Mutating a nanobody against a GH25 lysozyme

The target is a GH25 family lysozyme from Lactiplantibacillus plantarum.

Target sequence: MSLNGFDVASYQAGMNVGEVAGDFVLVKATEGIDYTNPEFNGHAKQTLSAGKKLGVYHFIRNDSDIKQQADYFLTVVKPYIGKAMLVLDFENTTGSTIQNQAGVGLAKQWLDYVYQQTGVRSVLYTGD

Starting nanobody, numbered sequentially along the chain: EVQLVESGGGLVQAGGSLRLSCVASGILSEDYVMAWYRQPPGNERDWVATINKLSTVYADSVKGRFTVSRDNAKNTLYLQMNSLEPEDTATYYCWDLFDDIWGQGTLVTVSS

Predicted complex (target, then binder):
Amino acid sequence: MSLNGFDVASYQAGMNVGEVAGDFVLVKATEGIDYTNPEFNGHAKQTLSAGKKLGVYHFIRNDSDIKQQADYFLTVVKPYIGKAMLVLDFENTTGSTIQNQAGVGLAKQWLDYVYQQTGVRSVLYTGD
Amino acid sequence: EVQLVESGGGLVQAGGSLRLSCVASGILSEDYVMAWYRQPPGNERDWVATINKLSTVYADSVKGRFTVSRDNAKNTLYLQMNSLEPEDTATYYCWDLFDDIWGQGTLVTVSS
């Protein structure tokens, strides 16, 4: 038996994720070193209040320092460490082609660093 | 500590298929991240594919031809290689990303 999931991004402002079908919600937290999803805290709180399982994710970029990206993510998601699954979103986007040999190395750096800082293994997500 | 052993390599004609296995000893974490790499003769290791519980991703050079899967009961990772080309000739390795452990490799030779 598998869990149903739902991915929520900033463009769904005003949406109450507790009313969405499924028992698992994956919420974007950060991207790169300076983007935070403006709906992150609202959607994360709604997810937990609805008794659903929460995942929080960072969208990795190839154009900025990985330690800085990870530190930024951890600062934003600090209230949810231990309460939510930590996820690295390893997908290509405009201006950041990450799904290649160099990108796998960047993903490993991010994953190892977050584990070192939190004691919690993150999940890799690739969009497929 | 996890140990990885690859098998299933061999000589195959271009256009053929081959299935590689990577058997892990010990218990893999539910959060595992495993990968296939290959090392063509005289070259560095190249990334082929990565798999975990939720997802897979492939290098562009193998998309549509190679498929990674896992048999949890046998603690085994598979690489199904179809439509093989001579440039797929390499030693293939599996890799445990979190433990940074490599197998010994299995040689695949694709003849024209």

All structures and outcomes here are computational predictions, judged at the binding interface rather than measured.

1. The first mutant is F98P, in the nanobody's CDR3, where the phenylalanine rests against the target's L111 and R121. Predicted binding is weaker than for the starting design, which remains the incumbent. The mutant has no reliable pose, so its contacts are unknown. Proline both removes the aromatic ring and constrains the backbone, and either could be costly.

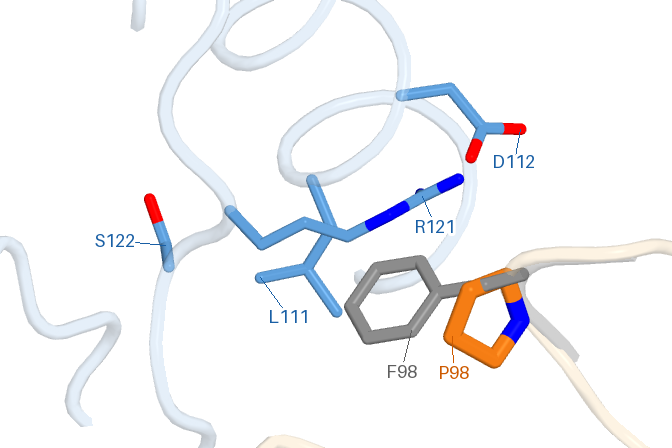
F98P near target L111 and R121, with the old side chain in gray, the new one in orange and target residues in blue. Each close-up shows one of several predicted models, with close polar atoms joined by dashes; the description keeps to bonds found in a majority of the models.

2. N52V in CDR2 is paired with L97Q in CDR3. N52 touches target L124 and hydrogen-bonds to its backbone, while L97 lies against target K108 and bonds to it through the main chain. The modelled interface deteriorates, and the placement becomes uncertain. Glutamine may suit the lysine's hydrocarbon stem less well than leucine, but either mutation could be responsible.

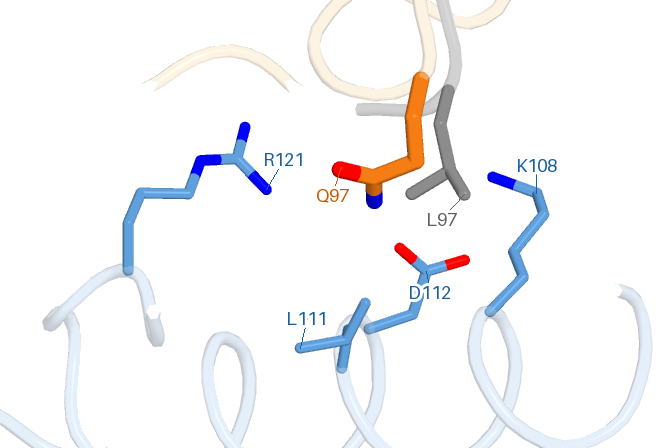
L97Q overlaid on the earlier pose, near target K108 and L111.

3. Next come V57R and F98L. In CDR2, V57 sits against target Q99 and T126, and F98 covers target L111 and R121. The pair is predicted to destabilize the complex. No dependable pose emerges to separate the effect of a long, charged side chain at 57 from that of a smaller hydrophobic one at 98.

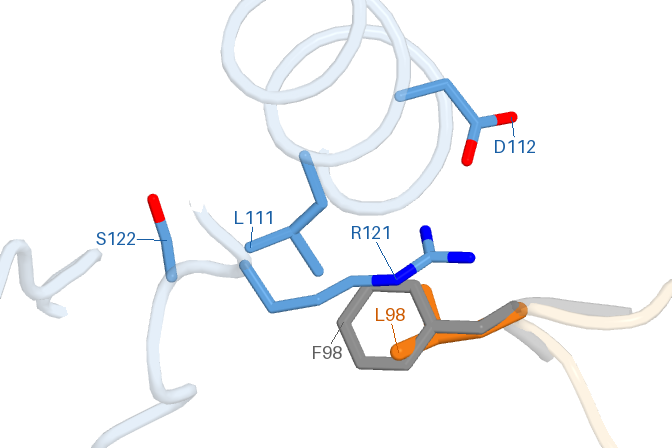
F98L overlaid on the earlier pose, near target L111 and R121.

4. V33A in CDR1 and L54V in CDR2 shorten side chains that touch target L124 and V123, respectively. Predicted affinity falls. The model cannot place this mutant with confidence, though trimming both residues plausibly leaves that hydrophobic stretch less well covered.

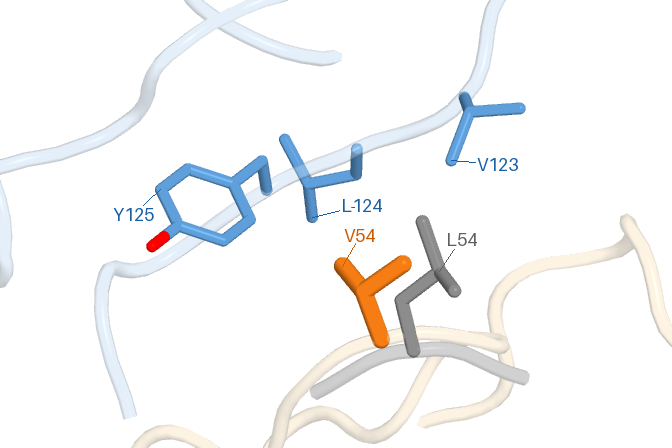
L54V overlaid on the earlier pose, beside target V123, L124 and Y125.

5. This mutant combines S55G with D100Y. The CDR2 serine contacts target T126, hydrogen-bonding to its side chain and backbone, and the CDR3 aspartate lies against target K108. Predicted binding is weaker, with no clear pose. Losing the serine hydroxyl could matter, as could losing a negative charge beside the lysine.

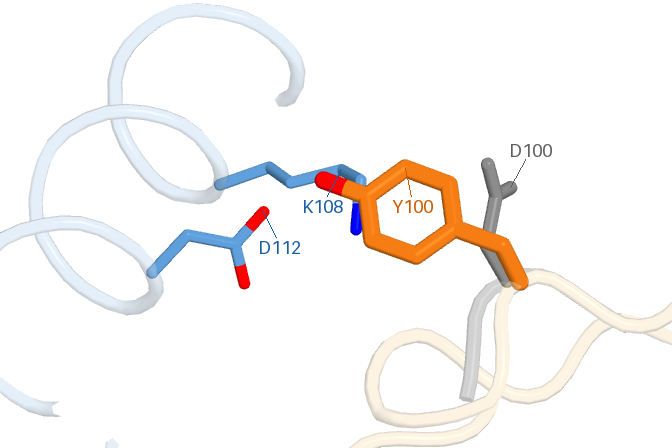
D100Y overlaid on the earlier pose, near target K108 and D112.

6. D100Y now comes with V33T, altering the residues that meet target K108 and L124, respectively. The modelled interface deteriorates and the pose is again unresolved. Suspicion falls on the recurring tyrosine, but threonine also brings a polar group to a hydrophobic contact.

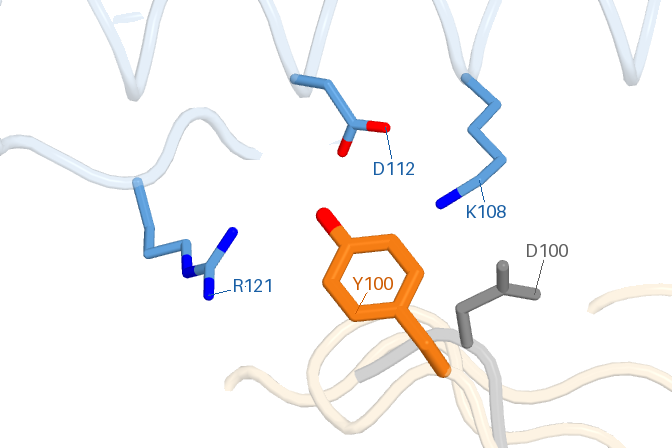
D100Y overlaid on the earlier pose, with target K108, D112 and R121.

7. N52W and L54Y put aromatic rings into CDR2, replacing the residues that meet target L124 and V123. Together they are predicted to destabilize the complex. The new contacts cannot be trusted, but large rings so close together may crowd the loop against this target strand.

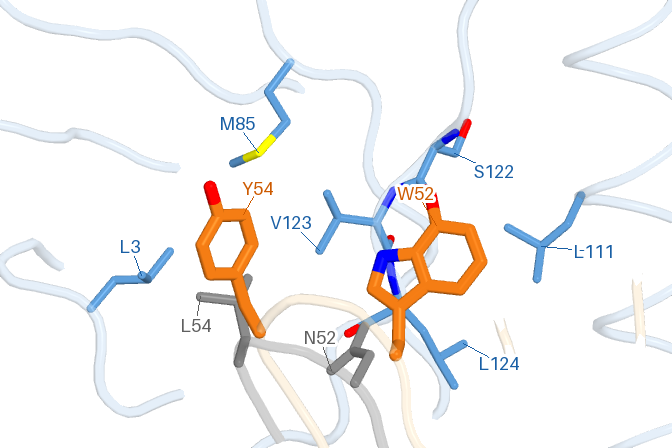
N52W and L54Y near target M85, V123 and L124.

8. V57R appears alone, replacing the valine that touches target Q99 and T126. Predicted affinity falls, and no convincing pose is found. This site seems to prefer a compact hydrophobic group to arginine. The mutation could also account for the result of mutant 3, leaving F98L unjudged.

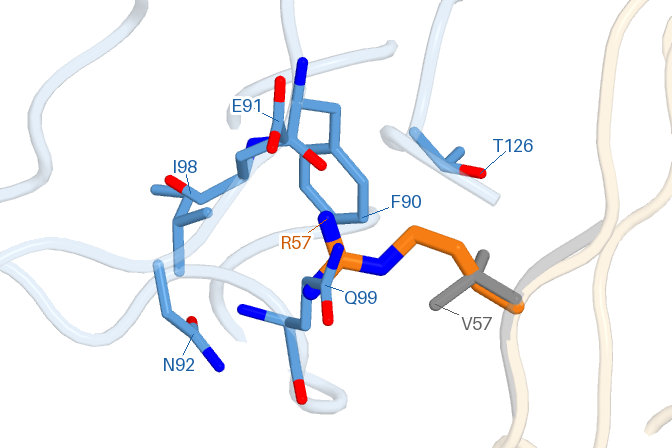
V57R overlaid on the earlier pose, near target F90, Q99 and T126.

9. D31F changes a CDR1 residue that only grazes target V123, while F98R replaces the ring on target L111 and R121. Predicted binding is weaker, and the starting design is still the incumbent. With the pose uncertain, repulsion between the new arginine and target R121 is only a guess, and D31F may contribute.

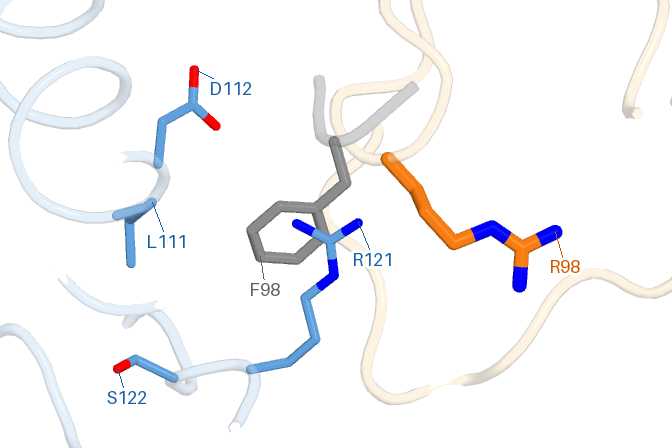
F98R overlaid on the earlier pose, near target L111, D112 and R121.

10. V57I adds a carbon to the side chain lying against target Q99 and T126. The modelled interface improves, and this mutant becomes the incumbent. Isoleucine keeps those contacts and also reaches target F90. That extra hydrophobic packing apparently outweighs a loss nearby, where the nanobody's S55 no longer packs against T126 or bonds to its backbone.

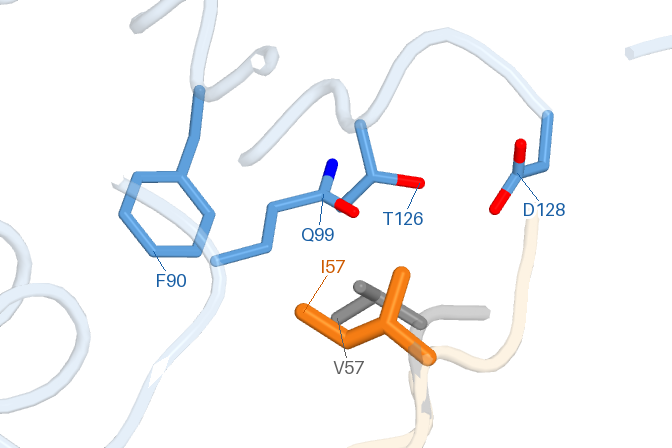
V57I with target F90, Q99 and T126.

11. F98E and D100Y both alter CDR3. In the incumbent, F98 rests on target L111 and R121, with a main-chain hydrogen bond to R121, and D100 touches target K108. Predicted affinity falls sharply, with no credible pose. Glutamate might pair with the arginine, but it is probably a poor cover for the leucine, and D100Y may add its own cost.

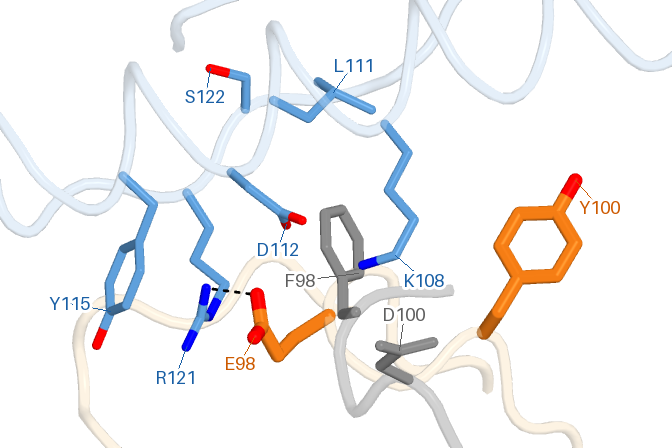
F98E and D100Y near target K108, L111 and R121.

12. S55N and I57T change a serine that hydrogen-bonds to target T126 and the isoleucine touching target F90, Q99 and T126. The pair is predicted to destabilize the complex severely, and the model cannot settle on a placement. Threonine likely gives up hydrophobic contact with F90, though asparagine may also fit poorly.

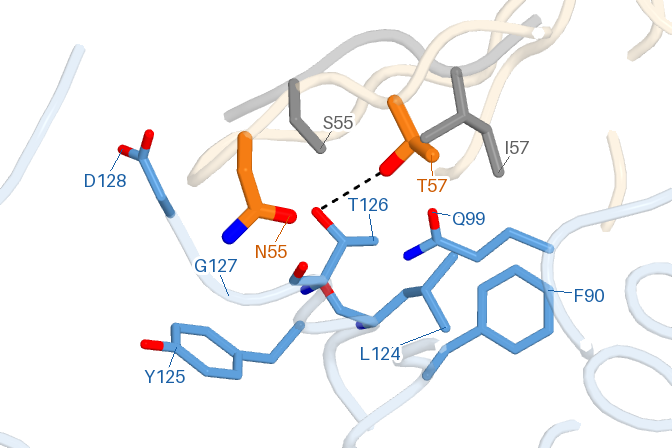
S55N and I57T near target F90, Q99 and T126.

13. T56Q lengthens a CDR2 residue that has no consistent target contact in the incumbent. Predicted binding is essentially unchanged, so the mutation is not kept. Glutamine finds no lasting partner either, which probably explains the indifference.

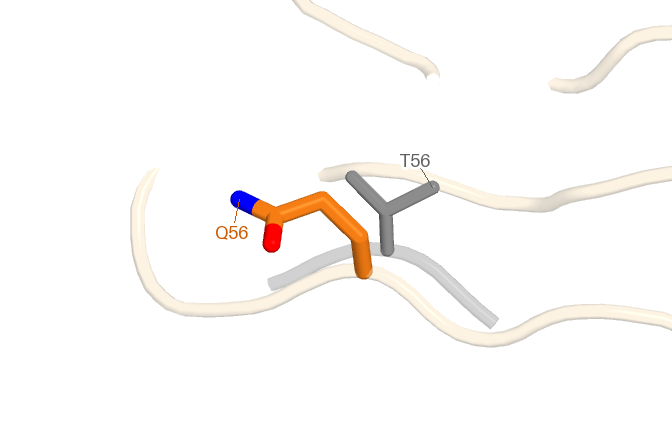
T56Q, with no target residue close enough to draw.

14. W95F and D99S are both in CDR3, where W95 leans on target K108 and D99 has no regular target contact. Predicted affinity rises, and both mutations enter the incumbent. F95 still meets K108, S99 remains out of contact, and the nanobody's D100 stops packing against that lysine. These contacts do not explain the gain, and neither mutation can be credited alone.

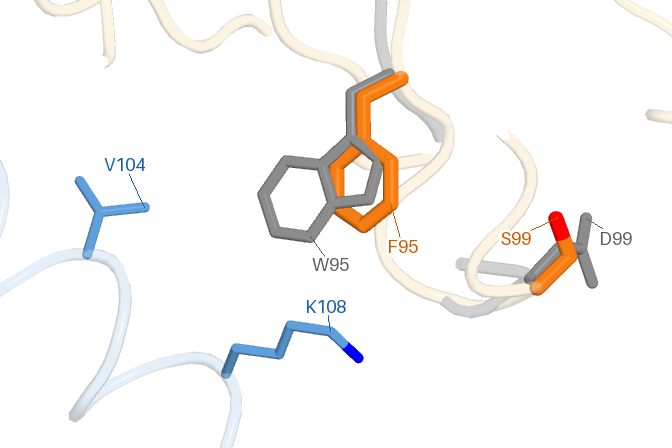
W95F and D99S near target V104 and K108.

15. N52G and L54M return to CDR2. Here N52 hydrogen-bonds to the backbone of target L124, and L54 only brushes target V123 and L124. The modelled interface improves greatly, making this the new incumbent. G52 has no stable contact, but M54 packs against target V123 and Y125 and forms a backbone-to-backbone hydrogen bond with T126. The nanobody's S55 gives up its bond to T126 to touch L124 and bond to that residue's backbone, while its D31 now packs against V123. Glycine may give the loop room to settle as flexible methionine spreads along the strand. That would fit the poorer results with larger residues at 52, although neither mutation is tested alone.

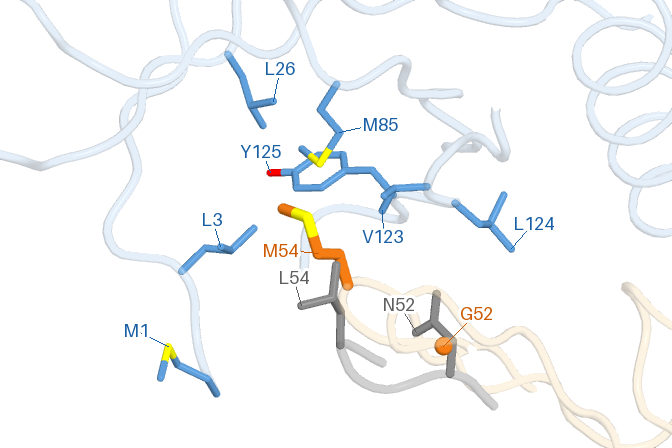
N52G and L54M near target V123, L124 and Y125.

16. D31N and I57D replace the aspartate now against target V123 and the isoleucine on target F90, Q99 and T126. Predicted binding is much weaker, and the pose is unreliable. A charge beside F90 is the likelier culprit, given that arginine at 57 also fares poorly, but an effect of D31N cannot be excluded.

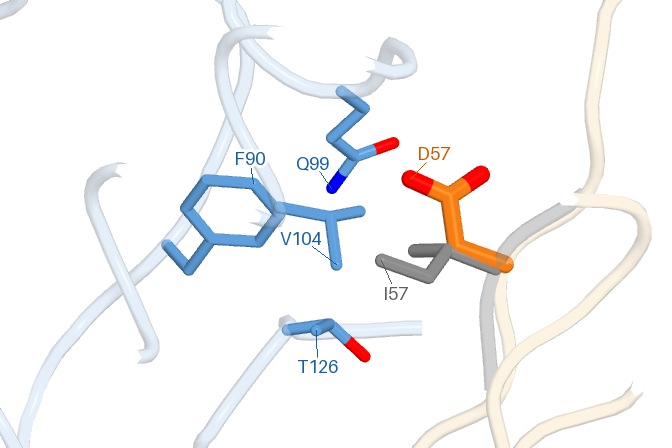
I57D overlaid on the earlier pose, near target F90, Q99 and T126.

17. T56Q is tried in the reworked loop, where T56 hydrogen-bonds to target T126 through its main chain. Predicted affinity holds about level, and the incumbent stays. Q56 makes the same bond, presumably because it does not depend on the side chain.

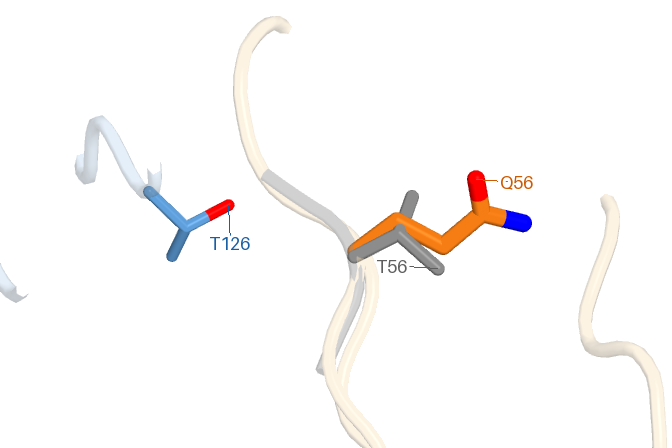
T56Q beside target T126.

18. S55D puts a charge in place of the serine that touches target L124 and T126 and bonds to the L124 backbone. The modelled interface deteriorates badly. D55 leaves L124 and hydrogen-bonds to the side chain and backbone of T126. Meanwhile the nanobody's M54 loses its packing on target V123, and both M54 and T56 lose their main-chain bonds to T126. The aspartate seems to gain its own bonds by pulling the loop out of a better arrangement.

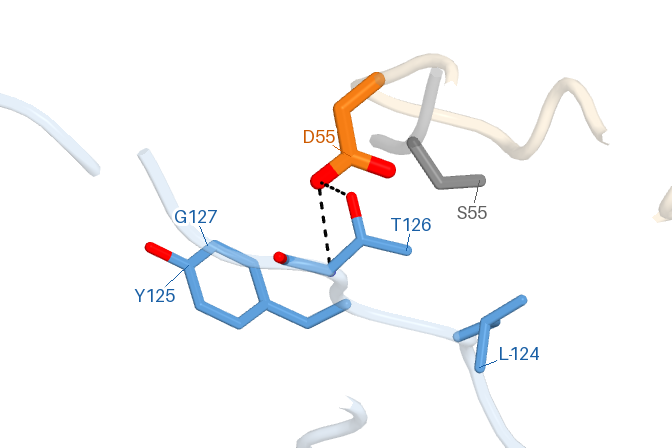
S55D near target L124, Y125 and T126, with the earlier nanobody overlaid on the new pose.

The best design overall is mutant 15, which carries N52G, L54M, V57I, W95F and D99S. Its interface is modelled with confidence, and its predicted binding is far stronger than that of the starting design.

Final sequence: EVQLVESGGGLVQAGGSLRLSCVASGILSEDYVMAWYRQPPGNERDWVATIGKMSTIYADSVKGRFTVSRDNAKNTLYLQMNSLEPEDTATYYCFDLFSDIWGQGTLVTVSS

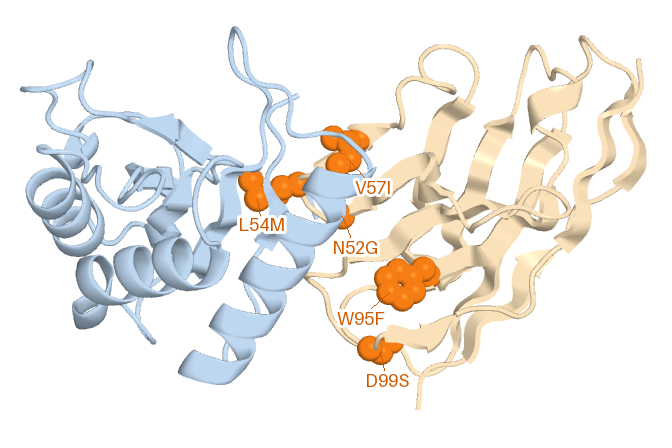
The final complex, with the target in pale blue, the nanobody in pale orange and side chains that differ from the start as orange spheres.

The predictions favor a binder that fits CDR2 closely along the target's V123 to T126. That means glycine at 52 paired with methionine at 54, a small, neutral serine at 55, and isoleucine at 57 to reach target F90. Position 56 contributes through its backbone and accepts threonine or glutamine. From CDR1, D31 and V33 cover target V123 and L124. Framework W47 contacts target Q99, N100, Q101 and V104, though it is never varied.

In CDR3, the favored design has L97 against target K108 and an aromatic F98 over target L111 and R121, with F95 and S99 favored as a pair. D100 forms a salt bridge with K108, despite lying near the like-charged target D112.

The clearest things to avoid are arginine at 57, aspartate at 55 and proline at 98. On the less direct evidence of paired mutations, the predictions also disfavor other polar residues at 57, charges at 98, tyrosine at 100, and large rings at 52 and 54.